Target, antibiotic biosynthesis monooxygenase from Actinomycetes: MYLAAYHFEGNATELLPAYDKLLAAFPPEQILLHACVTRAGGITVFDACPTEADFTAFSTDPGFAAAIADAGLPPARVEPLGEVHAAHGSRTVPS

Starting design, an 84-residue minibinder: MLLEEVLDFLTRSEDGLVKATMRPYSPEGQRELARTVQAFLRHGDDFDAVLREMMSRPDAALVSLFMIRVAQRAYRLLMEARAQ

In silico complex, binder last:
Amino acid sequence: MYLAAYHFEGNATELLPAYDKLLAAFPPEQILLHACVTRAGGITVFDACPTEADFTAFSTDPGFAAAIADAGLPPARVEPLGEVHAAHGSRTVPS
Amino acid sequence: MLLEEVLDFLTRSEDGLVKATMRPYSPEGQRELARTVQAFLRHGDDFDAVLREMMSRPDAALVSLFMIRVAQRAYRLLMEARAQ
């Protein structure tokens, strides 16, 4: 499982509805590991793919960039992070 | 369904995500999305089965997890339309 971060700059109040619109297009059963956080200056989305190759194909698919723009998000700054050694969670936060 | 029929459905879709995705795809990419929808027609609404089939092909196909996610959405829209 390979983790990456997608950084979107702007006002989080405007970015979050656009993020919610994009996420709502996909059923939650497709999600391996995912978190969206608000920060000063924007939002960061952490998302995992089964492999590094899957991440490369996903993050460079021109359809993905177009879907981001259609949802109203600015272009993502993509930060590859690495192989997931361990992940834990006991709660789901709404949205 | 024939590949060309699926491709016609995708081209004519009013769905925002499908439209946005199709726009930057080459004709080859659009056909690959259509083939992925065909895989959903064979397997049903089974993301993992379609993922295994599409990722096992020996061709230099432009298949990604994003494309499979969009294909699943398009499959659901197609099945909804046929139920009308």

The site on the target comprised a stretch from Ala24 to Gln30, including the loop residue Phe26, and a mostly helical stretch from about Pro50 to Asp70. It mixed aromatic and small residues with the acids Glu29, Asp54, Asp61 and Asp70. All structures and outcomes here were computed, and no binding was measured. Each variant was made from the current lead, initially the starting design.

Ser64→Phe replaced a binder loop residue that touched the target's Ala57 and hydrogen-bonded to its Asp61. This change greatly worsened predicted binding. The complex could not be modelled reliably, perhaps because the ring was too bulky and lacked serine's hydroxyl.

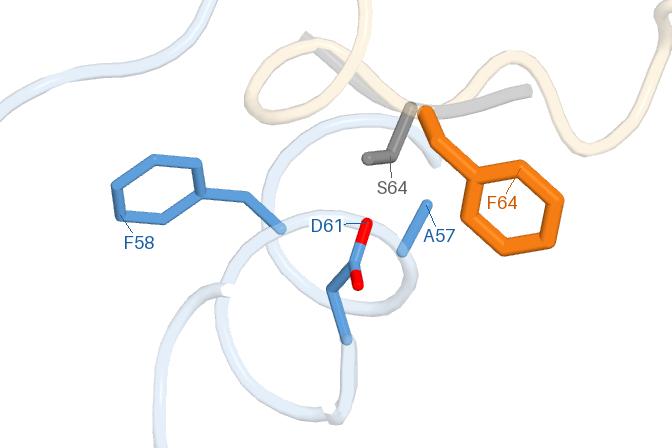
Ser64→Phe, with the old side chain gray, the new one orange, and target Ala57, Phe58 and Asp61 blue. The close-ups each come from a single predicted structure, whose polar contacts are dashed; the description keeps to bonds found in a majority of the models.

Pro24→Phe altered binder helix 2 where it rested against the target's Pro62 and Ala66. With it, the binder ranked far below the current lead in the predictions. Its placement was uncertain, which suggested too little room for an aromatic ring.

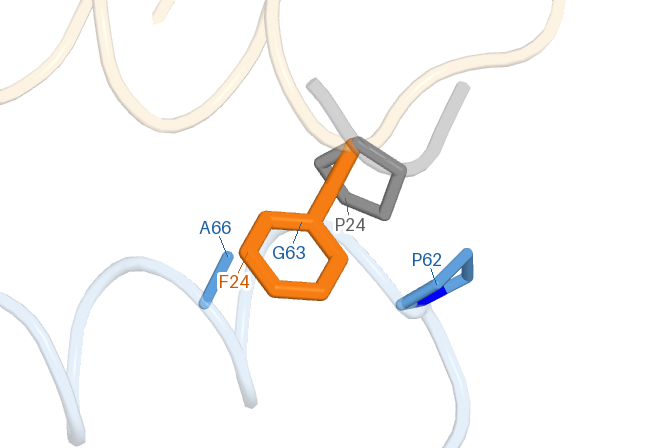
Pro24→Phe beside target Pro62, Gly63 and Ala66.

Leu17→Lys, also in helix 2, exchanged a side chain lying against the target's Phe26. In short, much worse binding was expected. No dependable arrangement emerged, and a charged amine probably suited this nonpolar patch poorly.

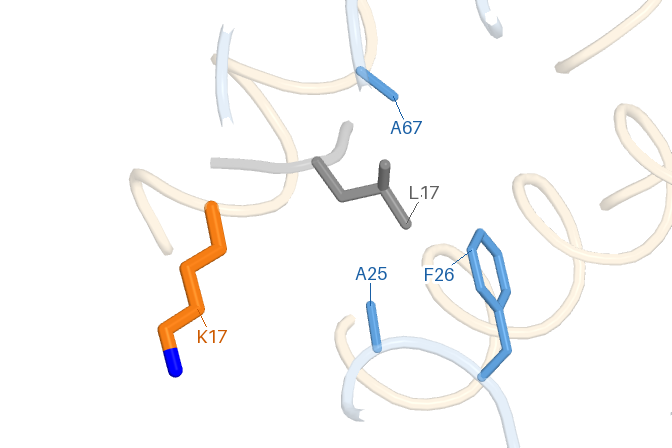
Leu17→Lys, overlaid on the earlier design's pose, with target Ala25, Phe26 and Ala67.

Gly16→Arg and Thr21→Tyr together enlarged two helix 2 residues that had only grazed the target's Asp70 and Gly63, respectively. The pair sharply decreased computed affinity and left the binding geometry unresolved. Crowding was plausible, but this variant could not separate the two changes.

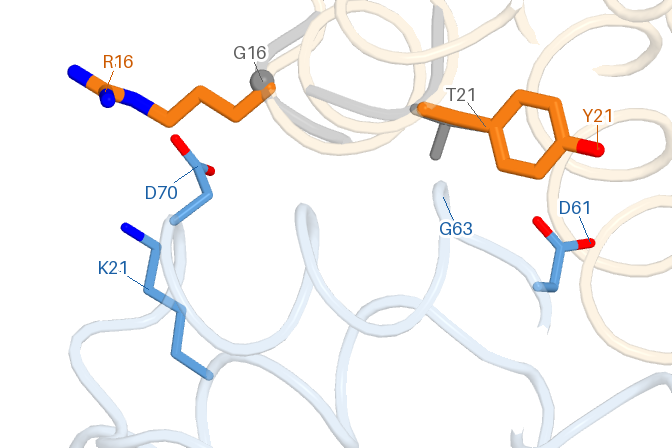
Gly16→Arg and Thr21→Tyr, overlaid on the earlier pose, with target Lys21, Asp61, Gly63 and Asp70.

Tyr25→Ser came with Arg69→Leu. The binder's loop tyrosine had hydrogen-bonded to target Asp61 and covered Pro62 and Gly63, while the helix 5 arginine had lain along target Phe26 and Gln30, bonding to the latter's backbone. Together the changes greatly worsened predicted binding. No trustworthy complex resulted, and the loss of either set of contacts could have been responsible.

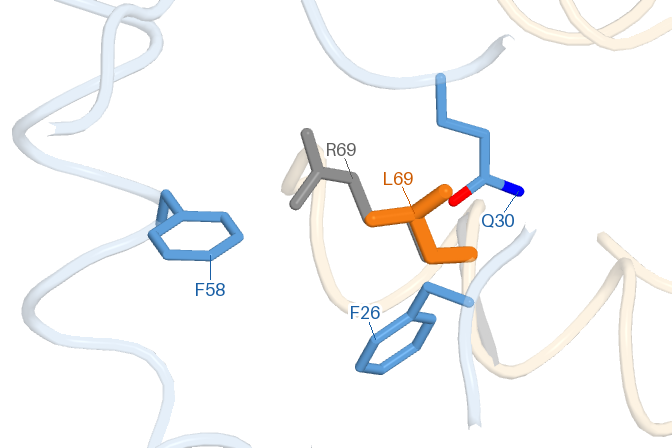
Arg69→Leu, overlaid on the earlier pose, with target Phe26, Gln30 and Phe58.

Ala20→Met lengthened a helix 2 side chain that met the target's Asp70. The variant was predicted to rank below the current lead. Methionine kept that contact and also reached target Ala66, so the contacts alone did not explain the decline, though the fit may have been tight.

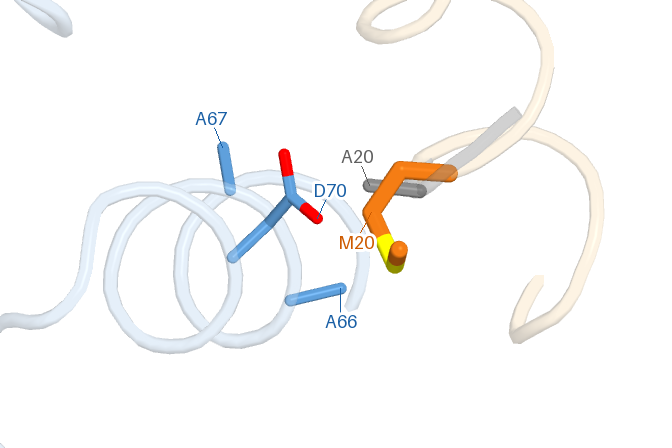
Ala20→Met near target Ala66, Ala67 and Asp70.

Ala20→Leu replaced the same alanine opposite target Asp70. The forecast was much worse binding, with no reliable placement of the binder. Taken with methionine, this suggested a shallow space that tolerated a branched side chain even less than a flexible one.

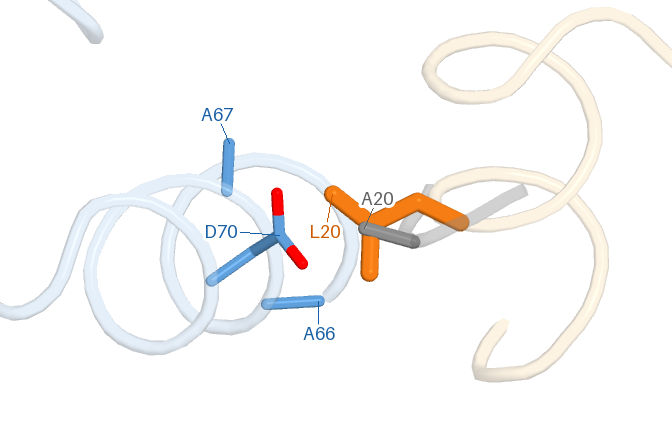
Ala20→Leu near target Ala66, Ala67 and Asp70.

Phe66→Leu removed a helix 5 ring seated among the target's Phe26, Phe58, Gly63, Phe64 and Ala67. The change decreased modelled affinity by a wide margin. The bound arrangement became uncertain, presumably because leucine, although hydrophobic, could not fill this aromatic pocket as the flat ring had.

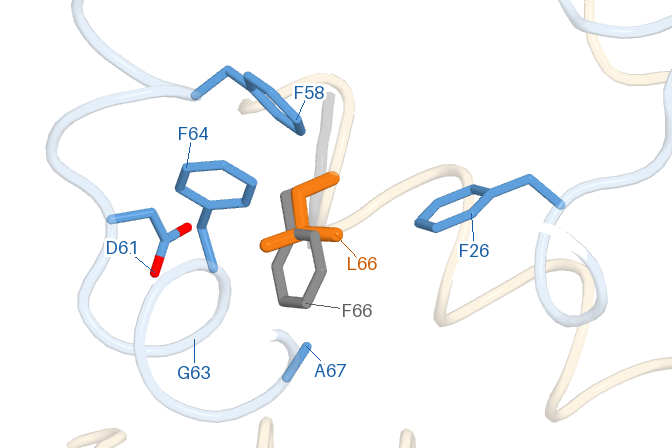
Phe66→Leu among target Phe26, Phe58, Asp61, Gly63, Phe64 and Ala67.

Pro24→Gly took away the helix 2 side chain that touched target Pro62 and Ala66. This improved predicted binding, and the variant became the current lead. Glycine hardly reached either residue, but binder Leu17 now met target Ala25, and binder Arg23 formed a salt bridge with target Asp70. Removing proline's bulk and rigidity may have let the helix settle, consistent with the result for phenylalanine here.

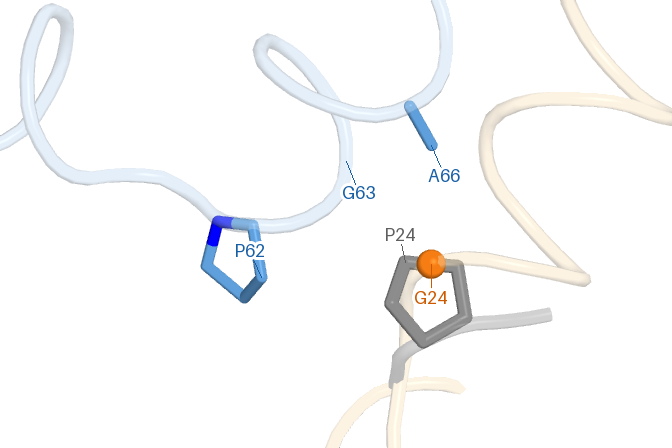
Pro24→Gly beside target Pro62, Gly63 and Ala66.

Phe66→Ser put a small polar group in place of the ring in the target's aromatic pocket, which by now also touched target Asp61. The variant ranked far below the current lead in predicted binding. It could not be placed with confidence, and serine probably left the pocket largely empty.

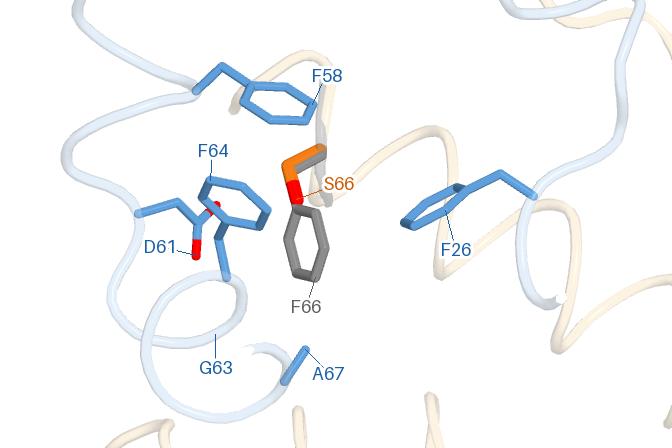
Phe66→Ser, overlaid on the earlier pose, with target residues including Phe26, Phe58 and Phe64.

Arg69→Gln shortened and neutralized the binder residue that contacted target Phe26 and Gln30 and bonded to the Gln30 backbone. In brief, better binding was expected, and the change was carried forward. Glutamine lay against target Phe26 and Pro27 without that hydrogen bond, and binder Ser64 lost its packing against target Asp61 while still bonding to it. A shorter, uncharged side chain may have suited this nonpolar loop better.

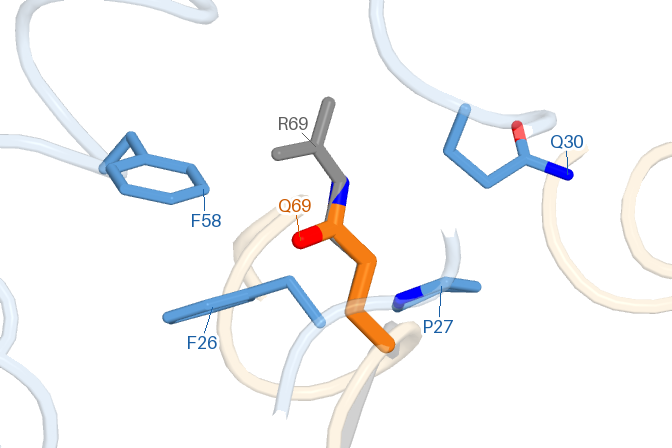
Arg69→Gln with target Phe26, Pro27, Gln30 and Phe58.

Phe66→Val substituted a short, branched side chain for the ring held between target Phe26, Phe58 and Phe64. It steeply decreased computed affinity. The model gave no dependable complex, and valine likely fell short of the pocket walls.

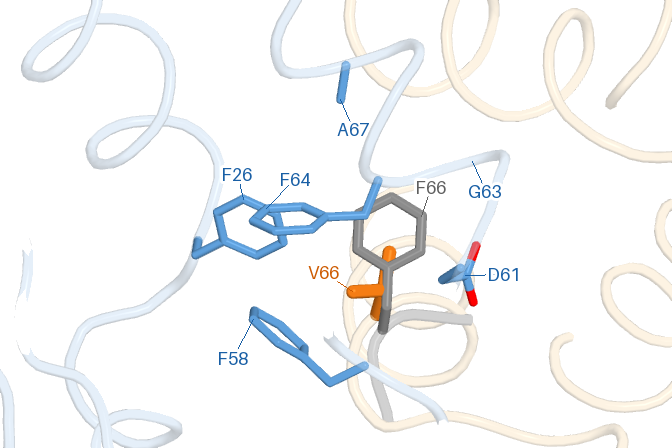
Phe66→Val among target residues including Phe26, Phe58 and Phe64.

Ser64→Val changed the binder's loop serine, which touched target Ala57 and hydrogen-bonded to target Asp61. This greatly worsened predicted binding. Valine contacted both residues but made no hydrogen bond, and binder Phe66 lost touch with target Ala67. As with phenylalanine here, the position seemed to need a small hydroxyl-bearing residue.

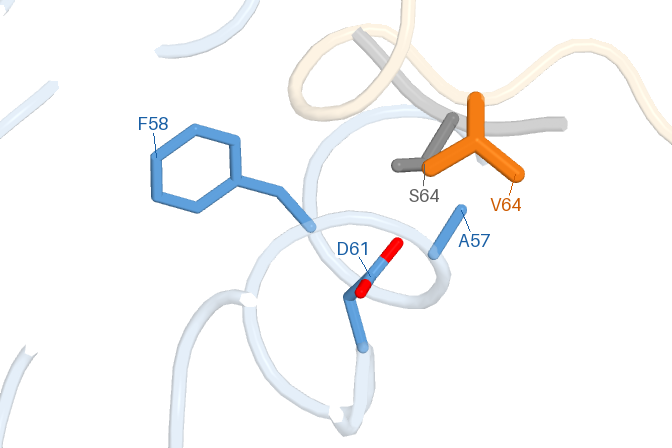
Ser64→Val beside target Ala57, Phe58 and Asp61.

Phe66→Ile and Arg73→Met, both in helix 5, replaced the pocket-filling ring and an arginine that touched target Ala25 and bonded to its backbone. The predictions put this variant far below the current lead, with its position unresolved. The other substitutions at 66 made isoleucine a likely cause, but the effect of methionine was not isolated.

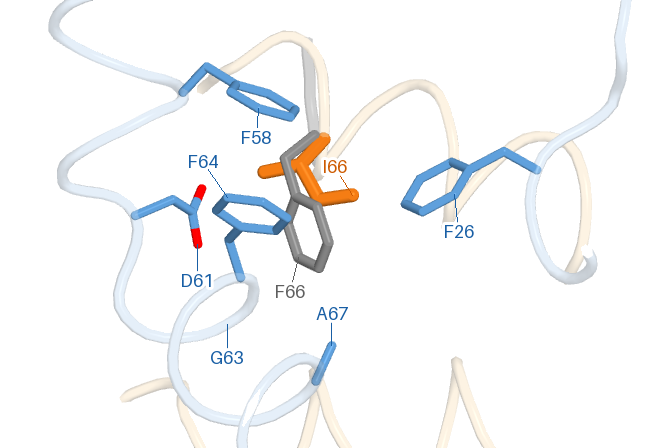
Phe66→Ile among target residues including Phe26, Phe58 and Phe64.

Gly29→Gln in binder helix 3 and Leu51→Arg in helix 4 altered residues that had no consistent contact with the target. The upshot was better expected binding, and both changes entered the current lead. Arg51 formed a salt bridge with target Asp54, Gln29 brushed target Pro62, and binder Gln69 gained contact with target Gln30. The new charge pair was a plausible contributor, as was a steadier helix without glycine, but neither change was tested alone.

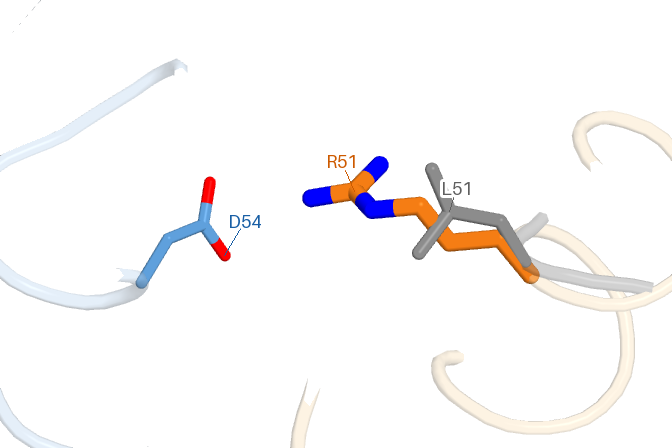
Leu51→Arg with target Asp54.

Met67→Glu and Gln69→Leu were combined in helix 5, where methionine had skimmed target Asp61 and glutamine had rested on target Phe26, Pro27 and Gln30. The pair decreased modelled affinity. Both positions kept their contacts, but binder Leu65 lost those with target Pro50 and Asp54. Repulsion between the new glutamate and target Asp61 was one possible reason, though the leucine could also have contributed.

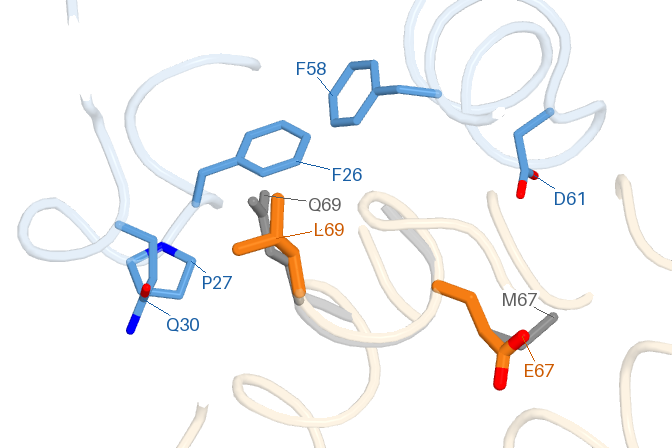
Met67→Glu and Gln69→Leu with target Phe26, Pro27, Gln30, Phe58 and Asp61.

Thr21→Leu enlarged the helix 2 residue that only just reached target Gly63. It greatly worsened predicted binding. Leucine pressed against Gly63, and binder Ala20 and Ser64 gained packing against target Ala66 and Asp61, respectively. In helix 5, however, Leu65 lost target Phe58, Phe66 lost target Asp61, and Gln69 lost target Gln30. The extra bulk may have tilted that helix out of position.

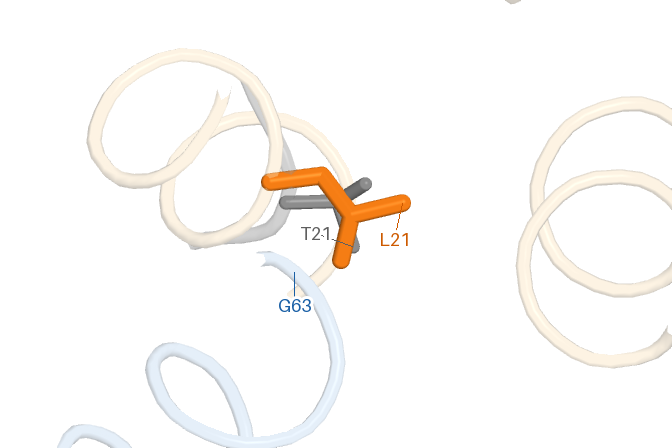
Thr21→Leu opposite target Gly63.

Thr21→Tyr, this time alone, replaced the same threonine at the edge of target Gly63. The variant was predicted to rank far below the current lead. No reliable complex was obtained, again suggesting little room. This change might therefore have been enough to account for the earlier result with Gly16→Arg.

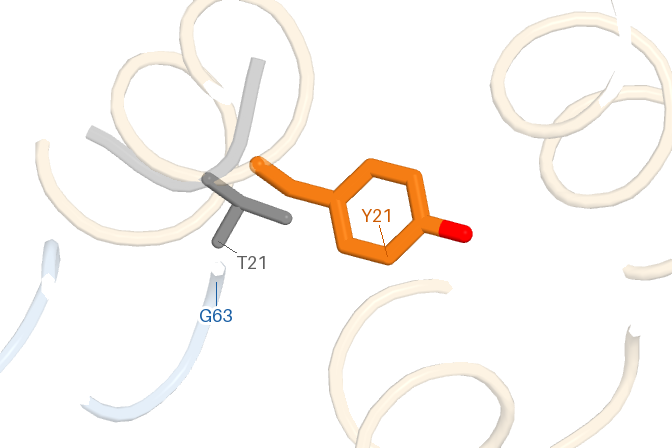
Thr21→Tyr opposite target Gly63.

The best design overall carried Pro24→Gly, Gly29→Gln, Leu51→Arg and Arg69→Gln. It ranked far above the start in predicted binding, and its interface was modelled with confidence.

Final sequence: MLLEEVLDFLTRSEDGLVKATMRGYSPEQQRELARTVQAFLRHGDDFDAVRREMMSRPDAALVSLFMIQVAQRAYRLLMEARAQ

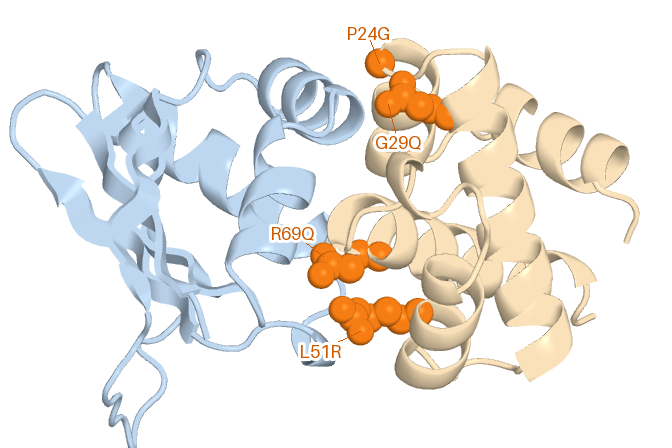
The final complex, with the target pale blue, the binder pale orange, and side chains that differ from the start as orange spheres.

Against this target, the predictions favored a phenylalanine at binder position 66, filling the pocket lined by target Phe26, Phe58 and Phe64. Beside it they favored serine at 64, hydrogen-bonded to target Asp61, and a nonpolar leucine at 17, near target Ala25 and Phe26. Where helix 2 crossed the target from Pro62 to Asp70, they preferred small residues: alanine at 20, threonine at 21 and glycine at 24. Neutral glutamine at 69 was preferred to arginine over target Phe26 and Pro27, and arginine at 51, facing target Asp54, was favored together with glutamine at 29.

The best model also paired binder Tyr25 with target Asp61, Phe47 with target Gln30, Leu65 with target Pro50, Asp54 and Phe58, Arg73 with the backbone of target Ala25, and Arg76 with target Glu29, although none of these was varied alone. The predictions argued against aliphatic or small polar replacements at 66, lysine at 17, nonpolar residues at 64, and added bulk at 20, 21 or 24, even where a larger side chain made new contacts.